Q: The target is an archaeal Trm112 family protein: MREGFRIKRKLMDILACPIDKYYPLELHVFEEKEEIVEGLIVCPKCLRWYPIRDEIPEMLPDELREEKDDLPFLEKWKDRIPKKILLEGKPFNLRKKAET
The starting binder is a nanobody: QVQLVESGGGLVQAGGSLRLSCAVSGRTSDVALFGWFRQAPGKEREFVATISSRNGRSLYADSVKGRFTISRDTAKNMVFLQMNSLKIEDTALYYCAVAENTYSGGVTDEGFYDYWGQGTQVTVSS

Folding the sequences together gives this model.
Amino acid sequence: MREGFRIKRKLMDILACPIDKYYPLELHVFEEKEEIVEGLIVCPKCLRWYPIRDEIPEMLPDELREEKDDLPFLEKWKDRIPKKILLEGKPFNLRKKAET
Amino acid sequence: QVQLVESGGGLVQAGGSLRLSCAVSGRTSDVALFGWFRQAPGKEREFVATISSRNGRSLYADSVKGRFTISRDTAKNMVFLQMNSLKIEDTALYYCAVAENTYSGGVTDEGFYDYWGQGTQVTVSS
């Protein structure tokens, strides 16, 4: 039922960036039980990042992303997210709050 | 396992307005996007608008931006397309569609959407 929408490591073999079509994408796992529960998918070409929330990857274009949802996700996992994504990630990042 | 029924189509004069409705039934808990597409005679089906079930943000085709508004009534499982300033080129069969996943294709590609209604005809006259 929900299994077809959950991210699995095998799915990364075919996933490309929905914006620039770059492959392969980078997977960062933050919480995992039987499935990947929380994580981040990164396009290394354009630096867009896509959250995995509650086992569901949200690989959507910028227009369908909401800052009030995305910034808290970055804050929650900032110790696990590559600094390049925290500072330069798209569509939203933590640059104004970052200490360098 | 999702069923979609469009209504509200009809004949309208250029410059007029029309509101399309889409009743969504079945298992809707996994729906990520609700969309509208249209197909004019002899043309391929083209993207019109989509709205995210999670955050309510929307995306429009350039040809309708500023004139059309997609919206939802979550309590009634309804999706709407408000069409203002209608043009003759808006004449088409309008389809409601649903996507259950967010990991394949582009959201403006009809192949991204998993379930479709049968369409409602909109005809804009001069």
Where do they meet?

A: Mostly on target loops. The binder's CDR2 faces target Arg53, Glu58, Glu63 to Glu66 and Asp69, while CDR3 reaches Phe5, Leu11 and Pro57 to Pro61. Numbering is sequential along each chain, not an antibody scheme. All structures and outcomes here are computed, and none is measured.

Q: What does Arg54→Glu/Asn55→Gly/Ser58→Asn do in CDR2?

A: Predicted affinity decreases sharply, and the binder cannot be placed reliably. Arg54 had a salt bridge to target Glu58, and Asn55 a hydrogen bond to the target's Leu64 backbone. Glutamate may be repelled here, though the replacements cannot be judged separately.

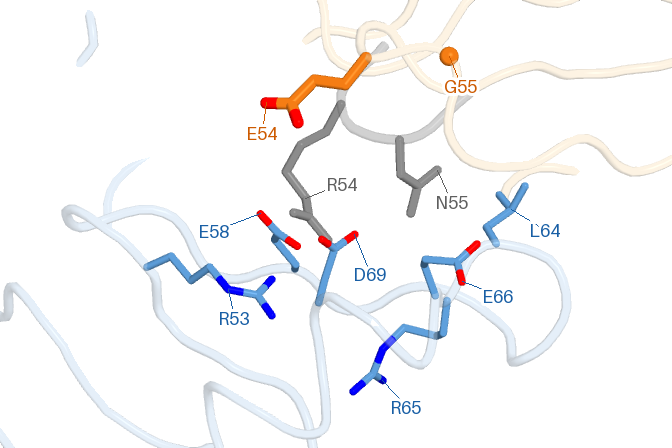
Arg54→Glu/Asn55→Gly laid onto the earlier pose near target Glu58 and Leu64, with old side chains gray, new ones orange and target residues blue. Each close-up shows one of several predicted models, with close polar atoms joined by dashes; a bond that most other predictions lack is treated as absent in the text.

Q: And Arg27→Lys/Asn55→Asp?

A: The pair is predicted to weaken binding greatly, leaving the binding mode uncertain. Arg27 in CDR1 had no stable contact, so suspicion falls on Asp55, which cannot donate asparagine's side-chain hydrogen bond and brings negative charge near target Glu66.

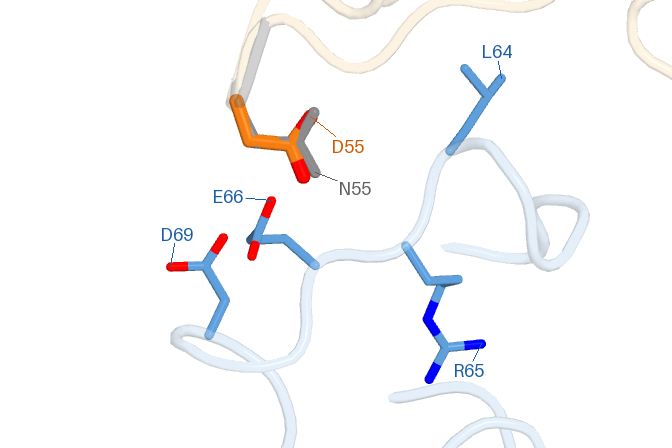
Asn55→Asp laid onto the earlier pose near target Leu64 and Glu66.

Q: What about Thr102→Phe/Val107→Trp in CDR3?

A: Predicted affinity decreases steeply, with no dependable placement. Thr102 hydrogen-bonded to the target backbone at Pro57 and Met59, and Val107 rested against target Pro61 and Leu64. The aromatic rings may not fit.

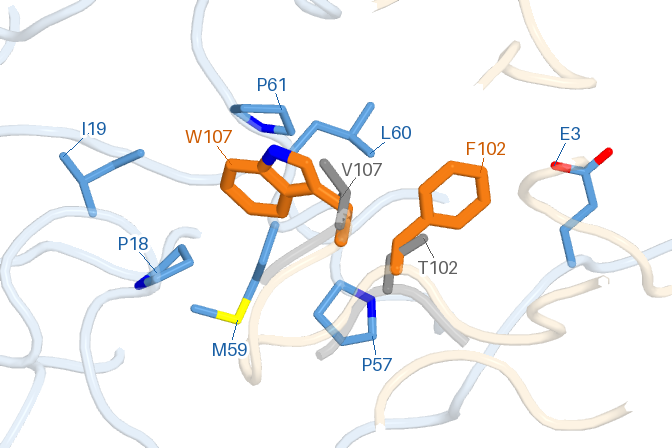
Thr102→Phe/Val107→Trp with target Pro57, Met59 and Pro61.

Q: How does Arg54→Lys fare alone?

A: It is predicted to weaken binding, and the complex becomes uncertain. Charge alone seems insufficient: arginine's reach and broad guanidinium group may be needed to engage target Glu58.

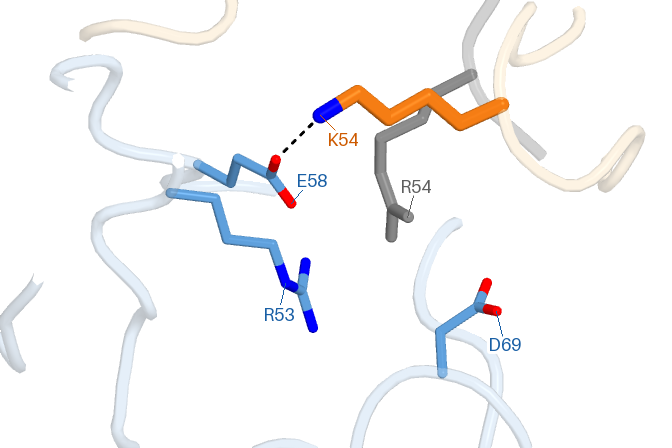
Arg54→Lys with target Arg53, Glu58 and Asp69.

Q: What follows from Val31→Arg/Ser58→Ala?

A: Predicted affinity increases, making this the best design so far and the basis for the next step. Val31 in CDR1 made no lasting contact. Arg31 forms a salt bridge with target Glu58, hydrogen-bonds to the target's Arg53 backbone and lies against Ile56. Binder position 58 only grazes the target either way, so arginine is the likelier cause.

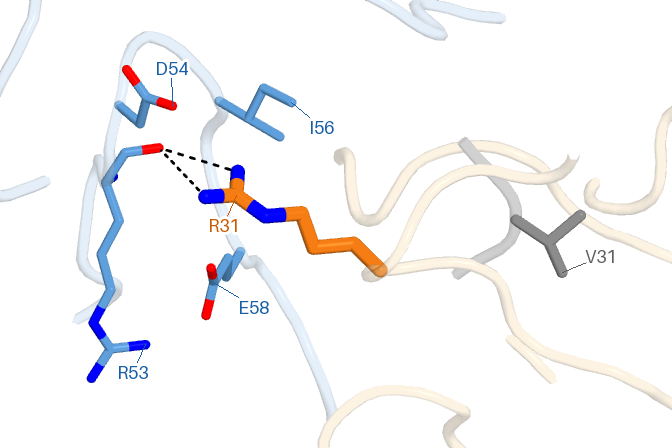
Val31→Arg near target Arg53, Ile56 and Glu58, with the old binder laid onto the new pose.

Q: And Tyr113→Leu in CDR3?

A: Predicted affinity decreases. Neither residue holds a steady contact with the target, so the contacts do not explain it. Tyrosine might support the loop's shape.

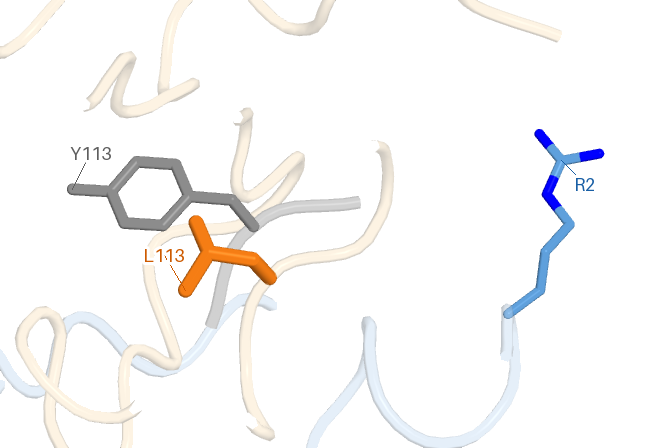
Tyr113→Leu with target Arg2.

Q: What does Gly105→Asn/Val107→Ile/Gly111→Ala do?

A: It is predicted to weaken binding substantially, and the binder shifts. Ile107 keeps valine's contacts with target Pro61 and Leu64, Asn105 only brushes the target, and position 111 stays clear. CDR3 may need the backbone freedom of its glycines.

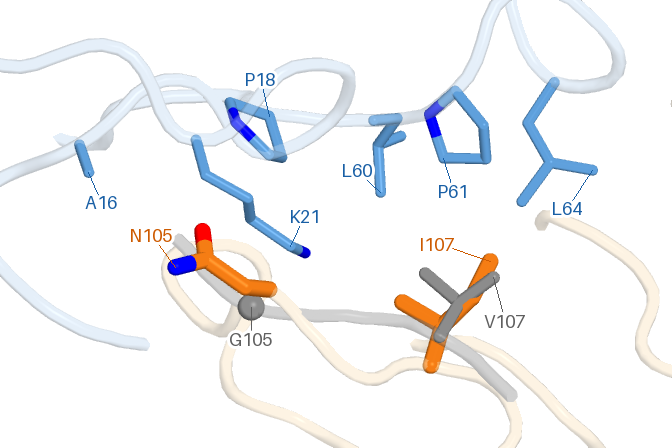
Val107→Ile/Gly105→Asn with target Pro18, Lys21, Pro61 and Leu64.

Q: And Tyr103→Lys?

A: Predicted affinity decreases. In the best design so far, Tyr103 lightly touches target Pro57 and Met59. Lysine makes no stable contact, and binder Arg57 loses its salt bridge to target Glu66. A charge probably suits this nonpolar patch poorly.

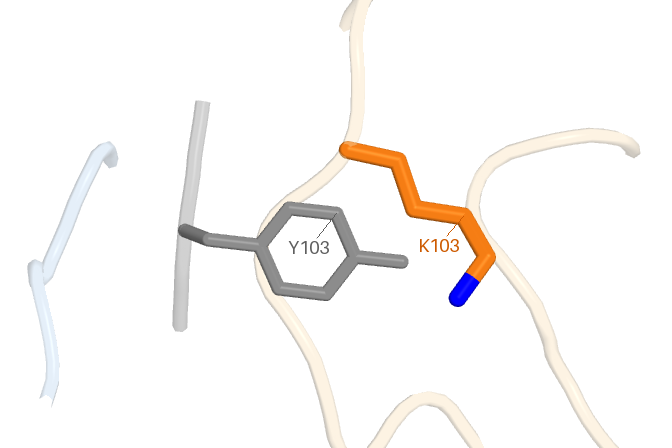
Tyr103→Lys with the old binder laid onto the new pose and no target residue close enough to draw.

Q: What about Arg54→Trp/Leu59→Tyr?

A: A large decrease in affinity is predicted, without a trustworthy pose. Tryptophan cannot form the salt bridge to target Glu58, and tyrosine may crowd target Glu63 and Leu64, where Leu59 sat.

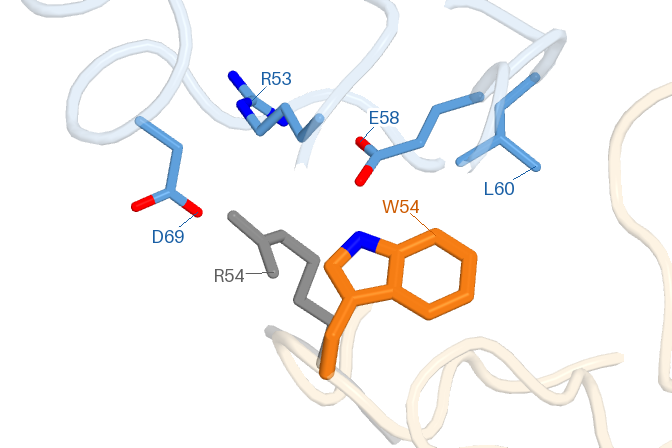
Arg54→Trp with target Arg53, Glu58 and Asp69.

Q: How does Ser52→Tyr fare in CDR2?

A: It is predicted to strengthen binding greatly and joins the best design so far. Serine had no steady contact. Tyrosine hydrogen-bonds to target Glu58 and lies against that residue and Leu60. Its ring apparently spans a gap, covering nonpolar surface while delivering a hydroxyl to the acid.

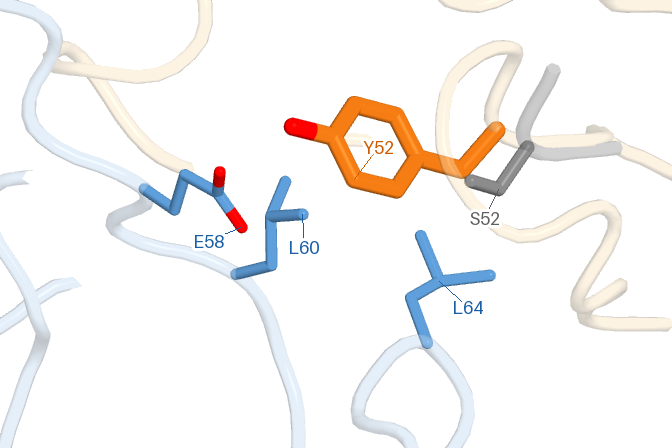
Ser52→Tyr with target Glu58, Leu60 and Leu64.

Q: And Tyr103→Thr?

A: Predicted affinity is essentially unchanged, so it is not adopted. Tyrosine's contact with target Gly4 gives way to a hydrogen bond to the target's Phe5 backbone and contact with Pro57, seemingly an even trade.

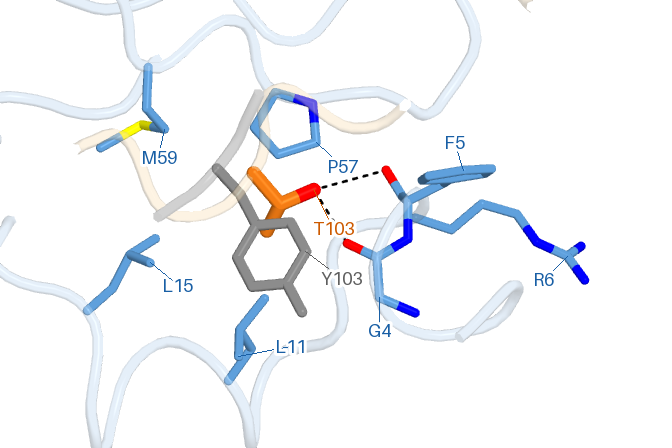
Tyr103→Thr with target Gly4, Phe5 and Pro57.

Q: What does Glu100→Gln/Thr102→Leu/Tyr103→Thr do?

A: Predicted affinity increases, and all three are carried forward. Gln100 sheds a charge and gains a backbone-to-backbone hydrogen bond with target Phe5. Leu102 gives up threonine's hydrogen bonds but stays against target Leu60, which binder Leu33 now also reaches. Thr103 nestles among target Phe5, Leu11, Pro57 and Met59. Since Thr103 alone was neutral, the gain probably needs at least one of its partners.

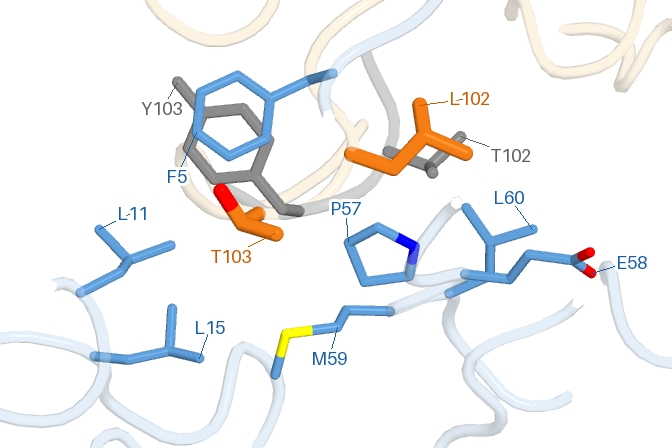
Tyr103→Thr/Thr102→Leu with target Phe5, Leu11, Pro57, Met59 and Leu60.

Q: And Ala58→Gly/Asn101→Ser?

A: Together they are predicted to weaken binding. Both positions keep their contacts, including that of 101 with target Phe5. However, binder Gln100 loses its backbone hydrogen bond, and Leu33 leaves target Leu60 and Leu64. The smaller residues may loosen the loops.

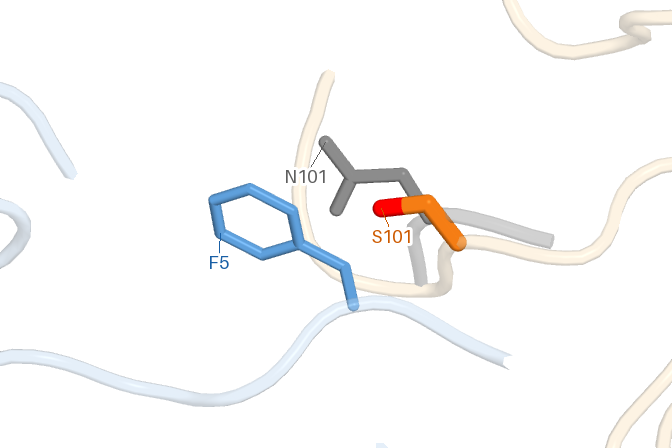
Asn101→Ser with target Phe5.

Q: What about Leu59→Ile/Leu102→Ile?

A: Predicted affinity decreases markedly. Ile59 still meets target Glu63 and Leu64, and Ile102 meets Glu58 as well as Leu60. Yet binder Leu33 loses its contacts and Arg57 its salt bridge, suggesting that the altered side-chain shapes disturb their neighbours.

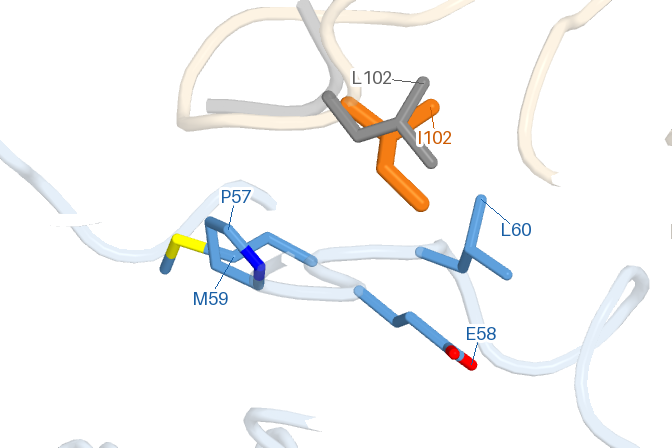
Leu102→Ile with target Glu58 and Leu60.

Q: And Thr103→Ile?

A: This replacement is predicted to weaken binding. Isoleucine keeps target Phe5, Leu11 and Pro57 but loses Met59. Binder Gln100's backbone bond to target Phe5 disappears, while Leu102 gains one to Met59. The loop seems to settle differently, and extra hydrophobicity does not compensate.

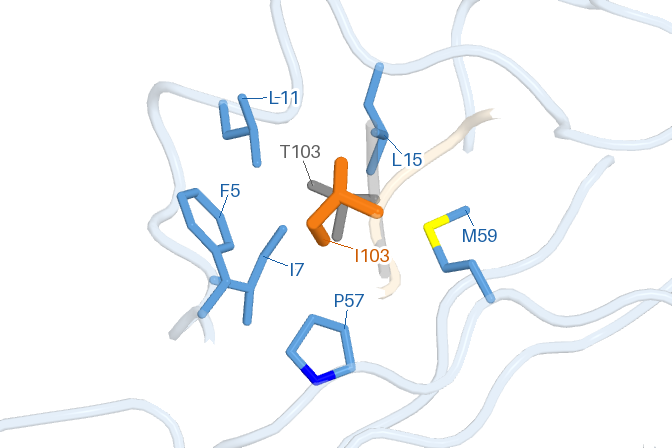
Thr103→Ile with target Phe5, Leu11, Pro57 and Met59.

Q: How does Thr50→Phe/Gln100→Val fare?

A: Predicted affinity decreases heavily, and no reliable complex emerges. Thr50 in CDR2 only skimmed target Leu64, but phenylalanine may lack room there. Valine might also distort the backbone that bonded to target Phe5.

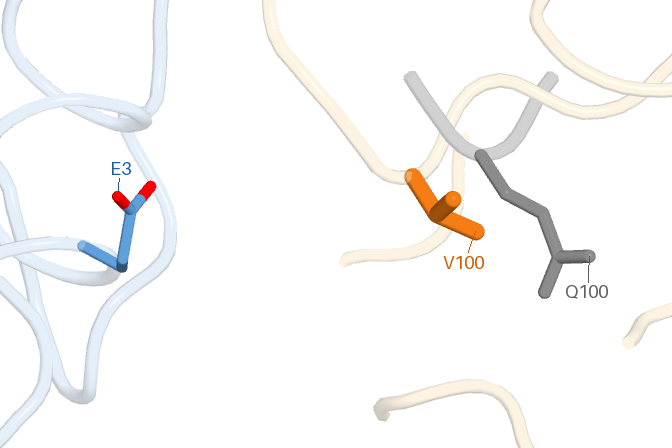
Gln100→Val with target Glu3.

Q: And Thr28→Leu/Leu59→Thr/Asn101→Leu?

A: These are predicted to weaken binding severely, with the pose in doubt. Thr28 in CDR1 brushed target Glu3, Leu59 covered target Glu63 and Leu64, and Asn101 met target Phe5. Threonine may cover less surface than Leu59, but the cause is unresolved.

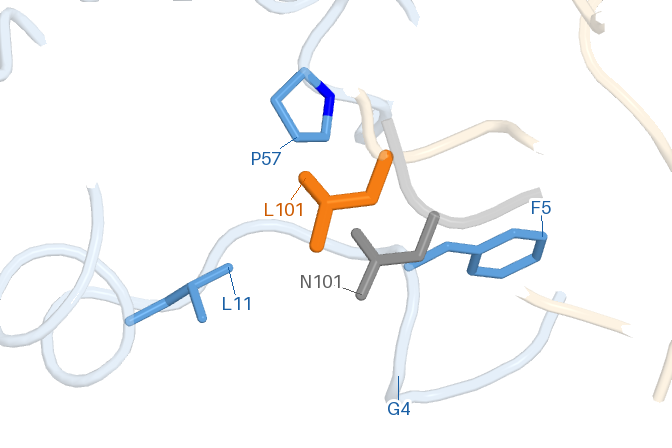
Asn101→Leu with target Gly4, Phe5, Leu11 and Pro57.

Q: What does Tyr52→Arg/Asn55→Val/Thr103→Ser do?

A: Predicted affinity decreases sharply. Arg52 bonds to the target's Leu64 backbone instead of Glu58, Val55 loses asparagine's hydrogen bond, and Ser103 retains only target Pro57. Each loss plausibly contributes.

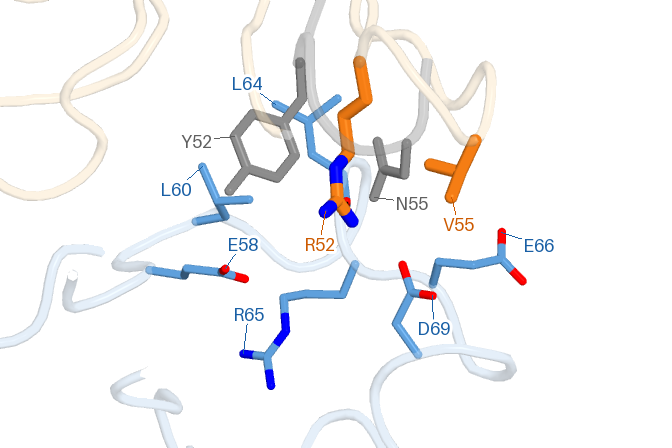
Tyr52→Arg/Asn55→Val with target Glu58, Leu60, Leu64 and Glu66.

Q: Which design comes out best overall?

A: The one carrying Val31→Arg/Ser52→Tyr/Ser58→Ala/Glu100→Gln/Thr102→Leu/Tyr103→Thr, with a confidently modelled interface and far higher predicted affinity than the start.
Its sequence is: QVQLVESGGGLVQAGGSLRLSCAVSGRTSDRALFGWFRQAPGKEREFVATIYSRNGRALYADSVKGRFTISRDTAKNMVFLQMNSLKIEDTALYYCAVAQNLTSGGVTDEGFYDYWGQGTQVTVSS

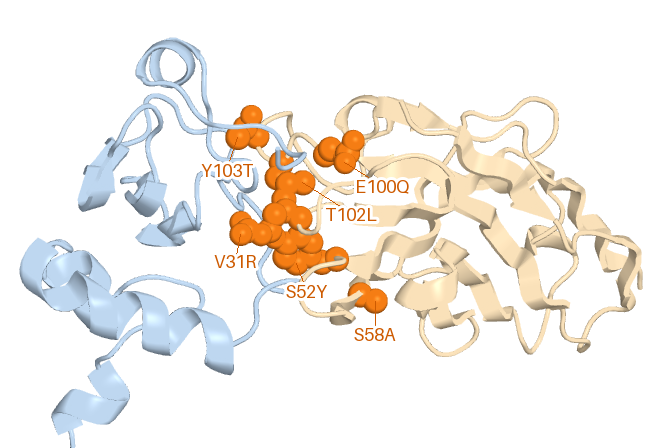
The final complex, with the target pale blue, the binder pale orange and side chains that differ from the start as orange spheres.

Q: What does this target want from a binder?

A: The predictions favor surrounding target Glu58 with binder Arg31, Arg54 and Tyr52, the tyrosine being the clearest single gain. Binder Asn55 and Arg57 supply hydrogen bonds to the target backbone from Glu63 to Arg65, and Arg57 pairs with Glu66.

The target's nonpolar Leu60, Pro61 and Leu64 are best served by moderately sized aliphatic residues: binder Leu33, Leu59, Leu102 and Val107. Near target Phe5, the favored set is uncharged and polar: Gln100, Asn101 and Thr103.

The predictions disfavor lysine at binder position 54, lysine or isoleucine at 103, and leucine at 113. With less certainty, because these changes came in groups, they also advise against acids at 54 or 55, aromatics at 50, 54, 59, 102 or 107, and replacing the glycines at 105 and 111.